The target was peptide methionine sulfoxide reductase MsrB.

Target sequence: MKLTEQQWQQRLTDEQYRVTRLKGTEYPFTGKLLHHTADGTYHCVCCGAVLFSSDTKFDAGCGWPSFYQALEGKVKYHSDTSHGMQRTEILCSSCDAHLGHVFDDGPKPTGQRYCVNSVSLTFQHITKT

Starting minibinder sequence: DEEKKNYKYQEKYIKKILGNEEKYKKFLKIDDDEDIDKLYKLFKKRGMQEITKEEFKDFIKKFKKYMQ

The predicted pose of the binder on its target:
Amino acid sequence: MKLTEQQWQQRLTDEQYRVTRLKGTEYPFTGKLLHHTADGTYHCVCCGAVLFSSDTKFDAGCGWPSFYQALEGKVKYHSDTSHGMQRTEILCSSCDAHLGHVFDDGPKPTGQRYCVNSVSLTFQHITKT
Amino acid sequence: DEEKKNYKYQEKYIKKILGNEEKYKKFLKIDDDEDIDKLYKLFKKRGMQEITKEEFKDFIKKFKKYMQ
Repeated sequence: MKLTEQQWQQRLTDEQYRVTRLKGTEYPFTGKLLHHTADGTYHCVCCGAVLFSSDTKFDAGCGWPSFYQALEGKVKYHSDTSHGMQRTEILCSSCDAHLGHVFDDGPKPTGQRYCVNSVSLTFQHITKT
Repeated sequence: DEEKKNYKYQEKYIKKILGNEEKYKKFLKIDDDEDIDKLYKLFKKRGMQEITKEEFKDFIKKFKKYMQ
């Protein structure tokens, strides 16, 4: 999904745009989804694509929502050497929205910690039929 | 309110990383760049890899200002 920068700015709040399109980072401990515990799915704020299940969300004890696994094929990965750091950026595979980074200090079963900006996500409850 | 609640989470996190009240009291007095470098290295191991050192300095500065 590709939109112009003006179209993204019209769809997103300034903070959503700064984080998802300009690769900013949400200020720690401020995200509305940081302590969110309801059952459901987490979606890209830009394009609505499903990215994470609540089943993989865990409390990492840090300042951003954390997941130990992304839904298969929904997140893509880029090497990030900015700021003198070596990190793996995670992006929405559909619209390239910046989500945050993935680290190898996560829990079993994956050993991974997807550190995700709360403003990059929306949440949808799952109701069983 | 939300801001007050967010700072309480920050305080809990910082206290946990520093390990005791004496280190926390000392932390509140730090304003030296070299001491901030040491703090960033410590905090980076404990979940702050997502932010840069400059963003970490800002985080510490705002936290200390709120706690005054």

All structures and binding effects described here were predicted by computation, and none was measured.

## Design 1: Q49F

With Q49F, predicted binding went down sharply. In the parent, the binder's loop residue Q49 lay against target F103 and hydrogen-bonded to target D105, R113 and, through the backbone, R87. The variant could not be placed reliably, perhaps because a rigid ring with no polar groups fitted poorly there. The starting design remained the parent.

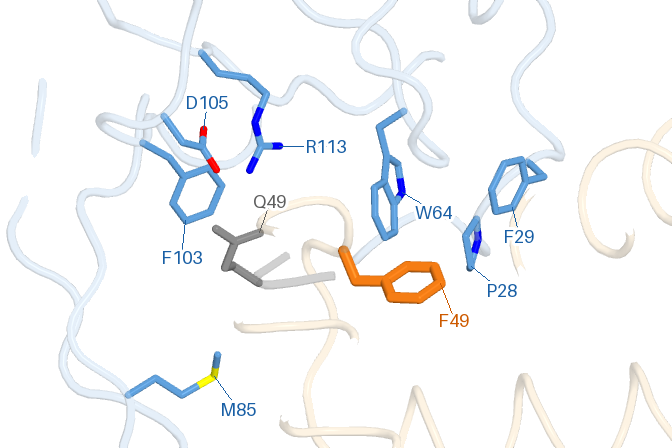
Q49F laid onto the parent's pose, with the old side chain gray, the new one orange and target residues, including F103, D105 and R113, blue. Dashes in these pictures mark polar contacts in a single prediction; the text goes by what most predictions agree on, which may be fewer bonds.

## Design 2: Q49L+E50Q

The predicted change for Q49L+E50Q was a decrease in binding, and the pair was dropped. Leucine still touched target F103 but could not hydrogen-bond to D105 or R113. Next along the binder loop, Q50 stayed against target W64 and C115 and added hydrogen bonds to T25 and N117. The losses at position 49 may have outweighed those gains.

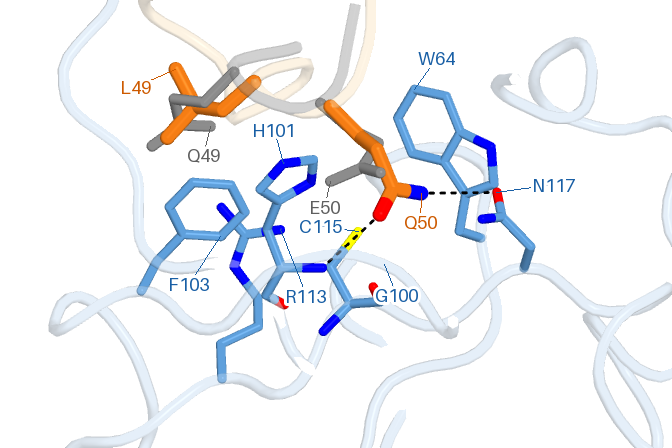
Q49L+E50Q among target W64, H101, F103, R113 and N117.

## Design 3: Q10R+E55G

Modelled binding suffered badly under Q10R+E55G, which was discarded. In the parent, Q10 in helix 1 rested on target F29, and E55 in helix 4 grazed target T25. No dependable complex emerged, so the cause was unclear, although glycine can destabilize a helix.

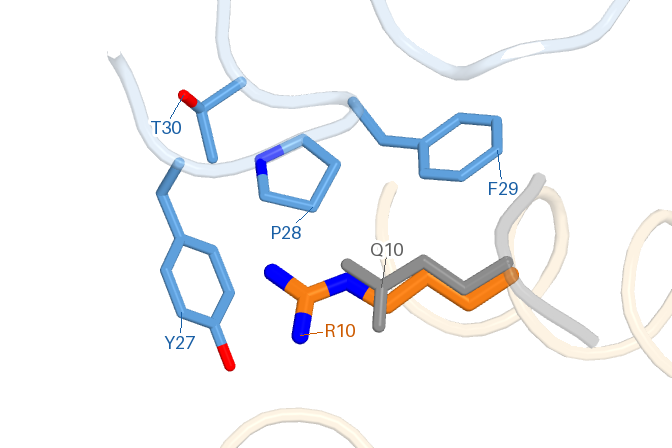
Q10R beside target Y27, P28, F29 and T30.

## Design 4: K44R+E55T

When K44R+E55T was introduced, the predicted complex was weaker, so the parent stayed. The binder's R44, in helix 3, settled against target M85, T55 met target Y27, and E50 gained a salt bridge to target R87. However, binder I51 and K62 lost touch with target T25 and Y27, respectively. These mixed changes did not clearly explain the decline.

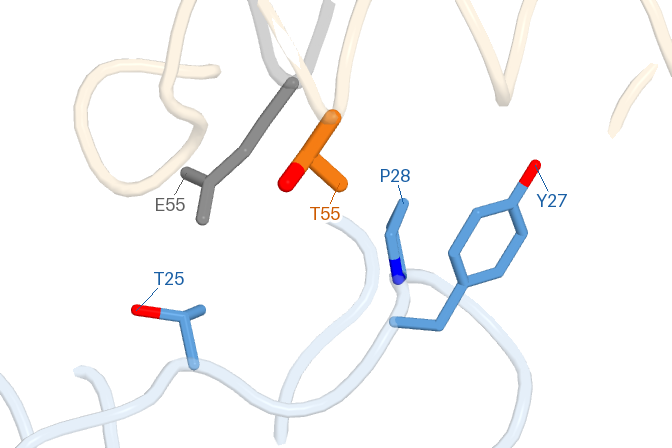
E55T near target T25, Y27 and P28.

## Design 5: G47Q+F59A

G47Q+F59A was expected to weaken the complex greatly and was not kept. The parent's loop residue G47 only brushed target C62, W64 and R113, whereas its F59, in helix 4, covered target Y27, P28 and F29. The variant had no convincing placement, which could reflect either the missing ring or the loss of a flexible glycine.

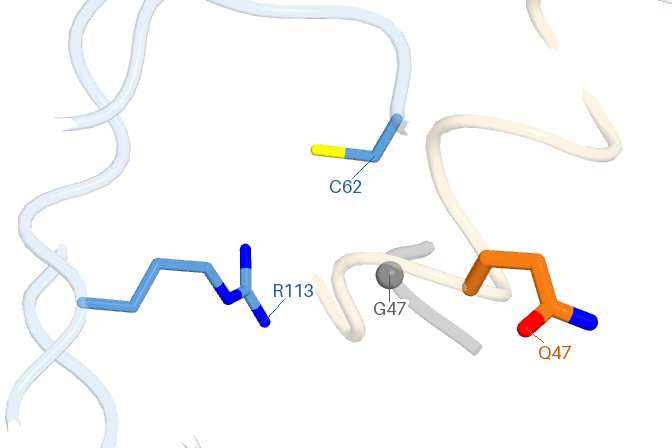
G47Q laid onto the parent's pose, near target C62 and R113.

## Design 6: Q49M

Following Q49M, predicted binding was severely impaired, and the parent was retained. No trustworthy binding mode was found. Methionine resembles glutamine in length but lacks its amide, so giving up this parent's hydrogen bonds to target D105 and R113 was a plausible cause.

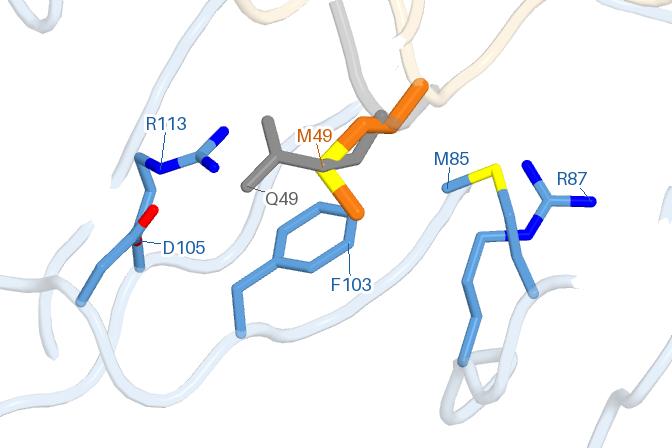
Q49M with target M85, R87, F103, D105 and R113.

## Design 7: N6M+E55Y

With N6M+E55Y, computed binding fell steeply, and the pair was set aside. The parent's N6, in helix 1, had scarcely reached target F29 and T30, and its E55 had scarcely reached target T25. The variant's position on the target was uncertain, and such light contacts did not explain so large a drop.

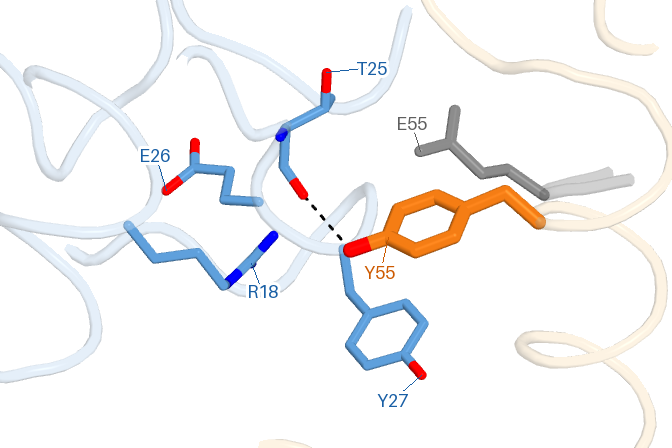
E55Y near target R18, T25, E26 and Y27.

## Design 8: F59I+K62I

The prediction for F59I+K62I was a large decrease in binding, leaving the parent in place. Both original helix 4 residues had leaned on target Y27, with F59 also reaching target P28 and F29. The variant could not be positioned with confidence. Branched isoleucine may have been a poor replacement for a flat ring or a long side chain on this aromatic surface.

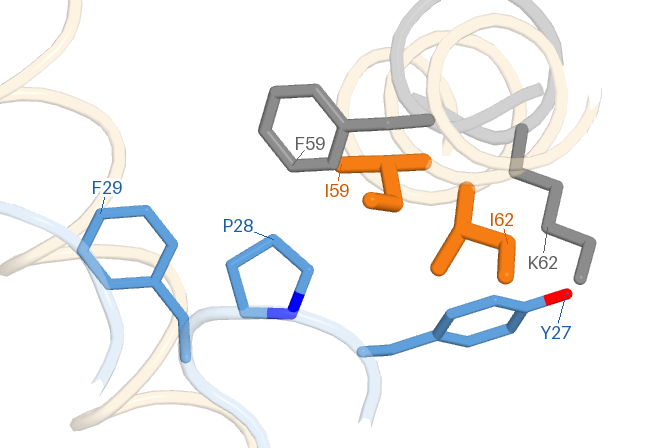
F59I+K62I facing target Y27, P28 and F29.

## Design 9: F59W+K62H

Predicted binding improved with F59W+K62H, and this design became the parent. Tryptophan kept contact with target Y27 and P28 but not F29, while histidine stayed on Y27. Nearby, binder E55 and D58 gained hydrogen bonds to target T25 and Y27, respectively, although binder Q49 lost its bond to target D105 and binder E50 left target T25. Together, the two rings may have seated helix 4 more favorably.

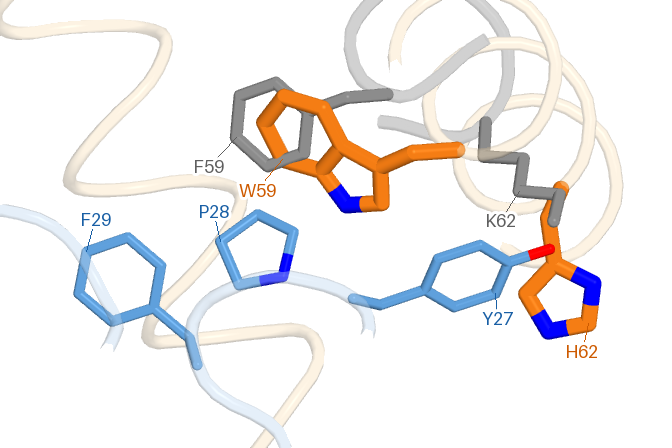
F59W+K62H facing target Y27, P28 and F29.

## Design 10: Y9E+E50M

When Y9E+E50M was introduced, the modelled complex was tighter, and both substitutions were carried forward. In binder helix 1, E9 preserved tyrosine's contacts with target F29 and H35 and added a hydrogen bond to H35. Binder M50 gave up hydrogen bonds to target H101, kept W64, G100 and C115, and reached T25, V116 and N117. An uncharged side chain may have suited this partly nonpolar pocket, but neither substitution was tested alone.

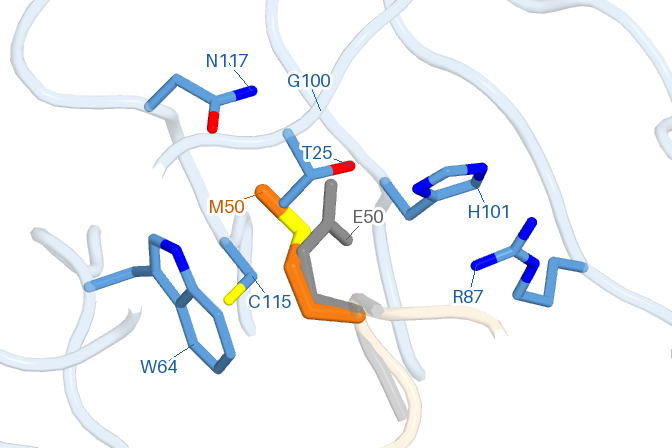
E50M among target T25, W64, H101, C115 and N117.

## Design 11: Q10W+E55S

Q10W+E55S was expected to weaken the complex substantially and was rejected. Tryptophan extended the contact with target F29 to Y27 and T30 and hydrogen-bonded to the P28 backbone. Serine, however, lost glutamate's hydrogen bonds to target T25, and binder D58 lost its bond to target Y27. The extra packing apparently could not make up for these losses on helix 4.

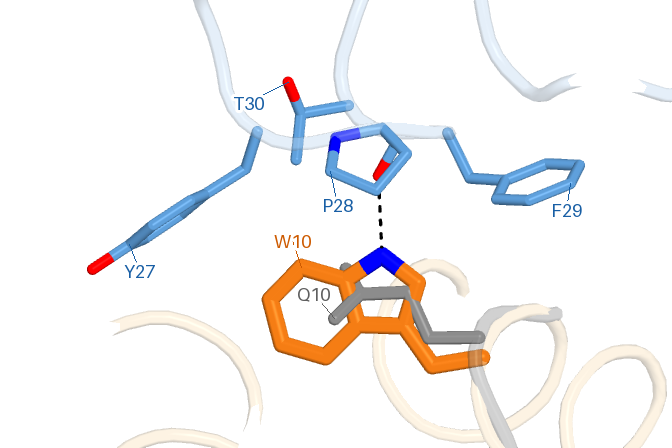
Q10W beside target Y27, P28, F29 and T30.

## Design 12: M50Q+H62R

Following M50Q+H62R, predicted binding was essentially unchanged, so the parent stood. Glutamine touched less of the pocket than methionine but hydrogen-bonded to target H101 and the C115 backbone, possibly an even trade. Arginine lay against target Y27, as histidine had.

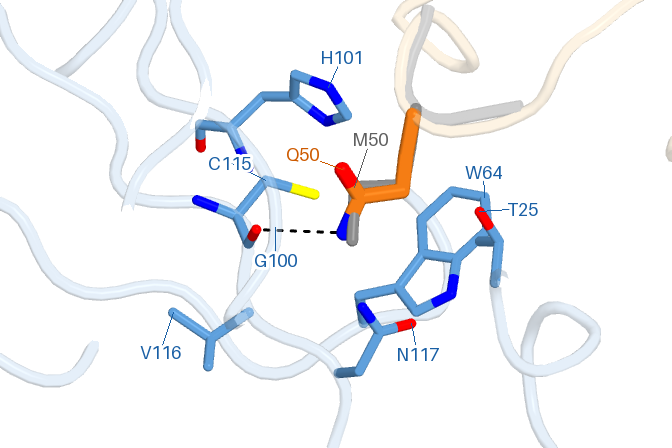
M50Q among target T25, W64, H101, C115 and V116.

## Design 13: M50E+D58R

With M50E+D58R, predicted binding went down, and neither substitution was kept. Glutamate lost methionine's contacts with target T25, G100, V116 and N117 and formed no new hydrogen bonds. Arginine hardly reached target Y27, to which aspartate had been hydrogen-bonded. Either loss could have been responsible.

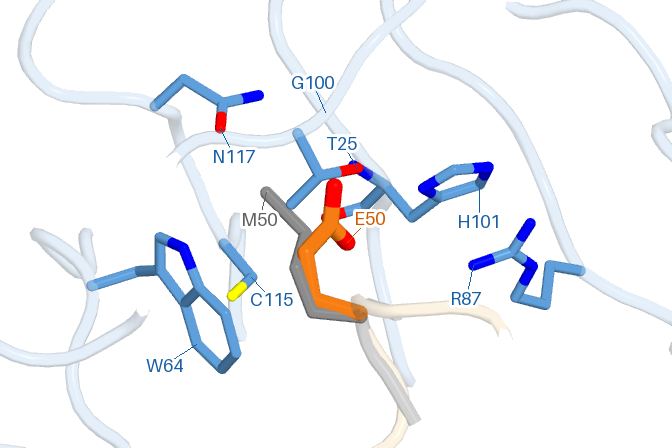
M50E among target T25, W64, R87, G100 and C115.

## Design 14: E9M+D58E

The computed effect of E9M+D58E was a decrease in binding, and the parent was retained. Methionine still touched target F29 and H35 but lost the hydrogen bond to H35. At binder position 58, glutamate kept the charge yet nearly lost contact with target Y27, suggesting that aspartate's shorter reach mattered.

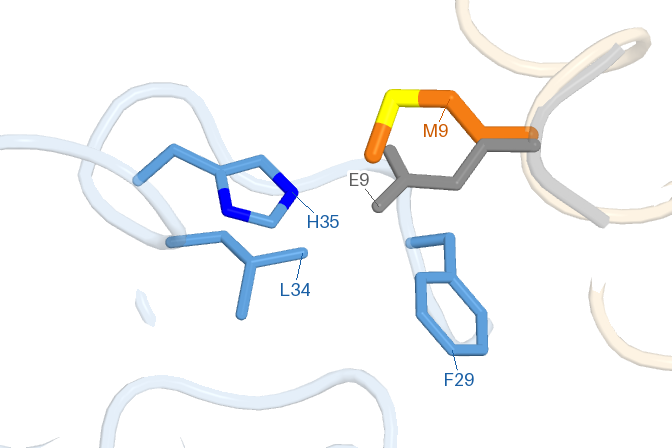
E9M beside target F29, L34 and H35.

## Design 15: Q49M

On the current parent, Q49M improved predicted binding and was carried forward. Methionine kept the contact with target F103 and the backbone hydrogen bond to R87, and both it and binder K44 now pressed against target M85. The same substitution had fared very badly in design 6, when glutamine still bonded to target D105 and R113. Those bonds were already absent here, so methionine probably added packing at little cost.

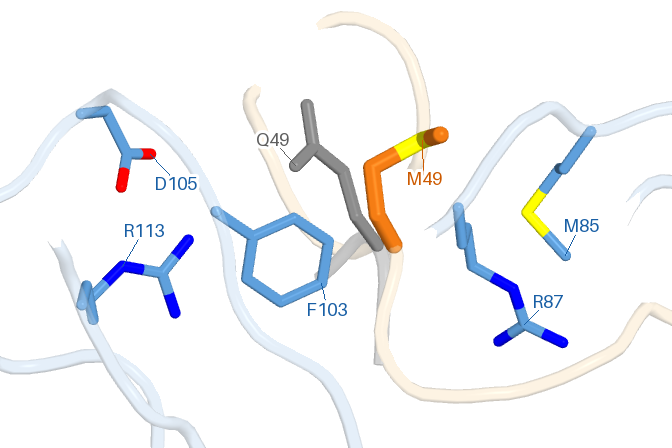
Q49M with target M85, R87, F103, D105 and R113.

## Design 16: N6R+D58I

When N6R+D58I was introduced, the predicted complex was much weaker, and the pair was discarded. Arginine gained a hydrogen bond to the backbone of target G31. Isoleucine stayed against target Y27 but could not hydrogen-bond to it, and binder M50 slipped away from target V116. The missing bond may have contributed, though the contacts did not fully explain the size of the drop.

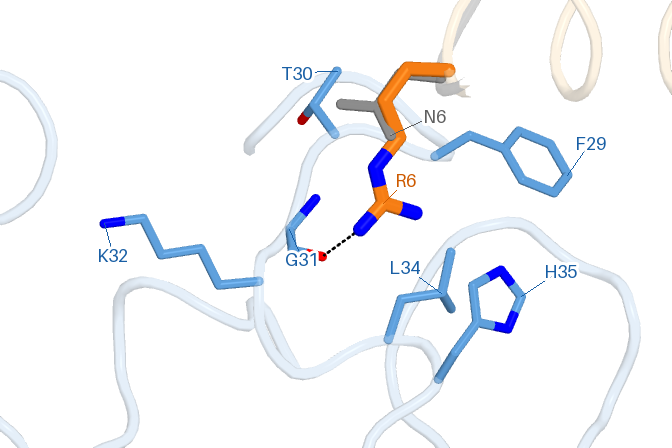
N6R near target F29, T30, G31 and K32.

## Design 17: I51L+T52S

I51L+T52S was expected to leave binding about the same and was not adopted. In the binder loop, leucine matched isoleucine's contacts with target T25 and W64, while serine lost threonine's contact with target H83. Binder M48 shifted from target P28 and W64 to D105 and R113, suggesting that the loop could adjust to conservative changes.

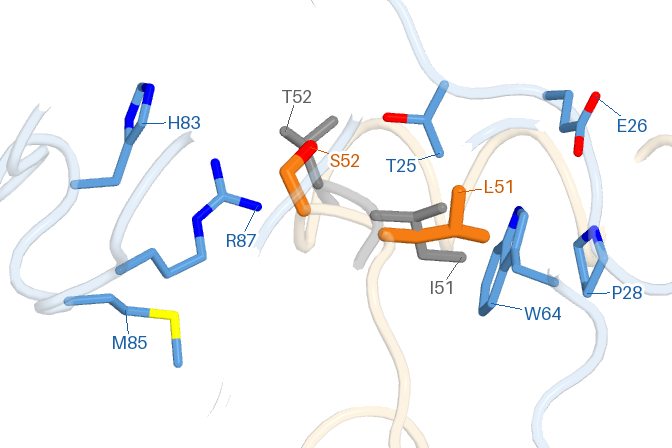
I51L+T52S near target T25, W64, H83 and R87.

## What the predictions favored

The best was design 15, which carried Y9E+Q49M+E50M+F59W+K62H and was predicted to bind far better than the start, with a confidently modelled interface.

Final sequence: DEEKKNYKEQEKYIKKILGNEEKYKKFLKIDDDEDIDKLYKLFKKRGMMMITKEEFKDWIKHFKKYMQ

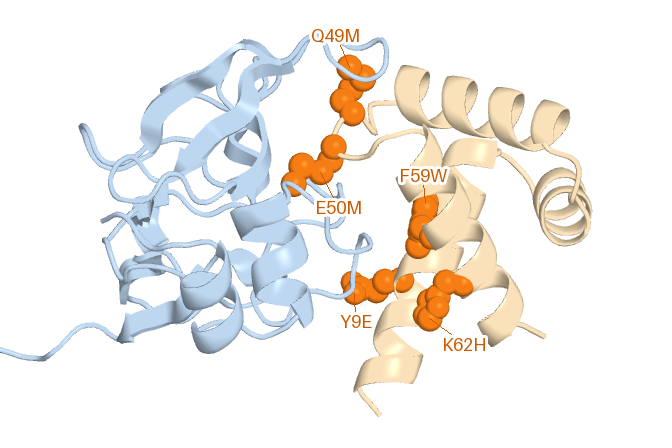
The whole final complex, with the target pale blue, the binder pale orange and side chains that differ from the start as orange spheres.

The predictions favored a largely nonpolar binder loop at positions 48 to 51, spread over target W64, M85, F103 and C115 and held by backbone hydrogen bonds to R87. Position 50 appeared to suit an uncharged methionine or glutamine. At position 49, methionine helped only in a parent where glutamine no longer bonded to target D105 and R113.

Along target T25 to P28, the favored helix 4 had an aromatic residue at 59, histidine or possibly arginine at 62, and hydrogen bonds from E55 and D58. In helix 1, the favored arrangement had E9 bonding to target H35, with Q10 and Y13 resting on target F29.

The predictions argued against small or branched residues at binder position 59 and against replacing Q10, E55 or D58, even when new contacts appeared elsewhere. Those substitutions all came paired with another, so their individual effects remained inferences.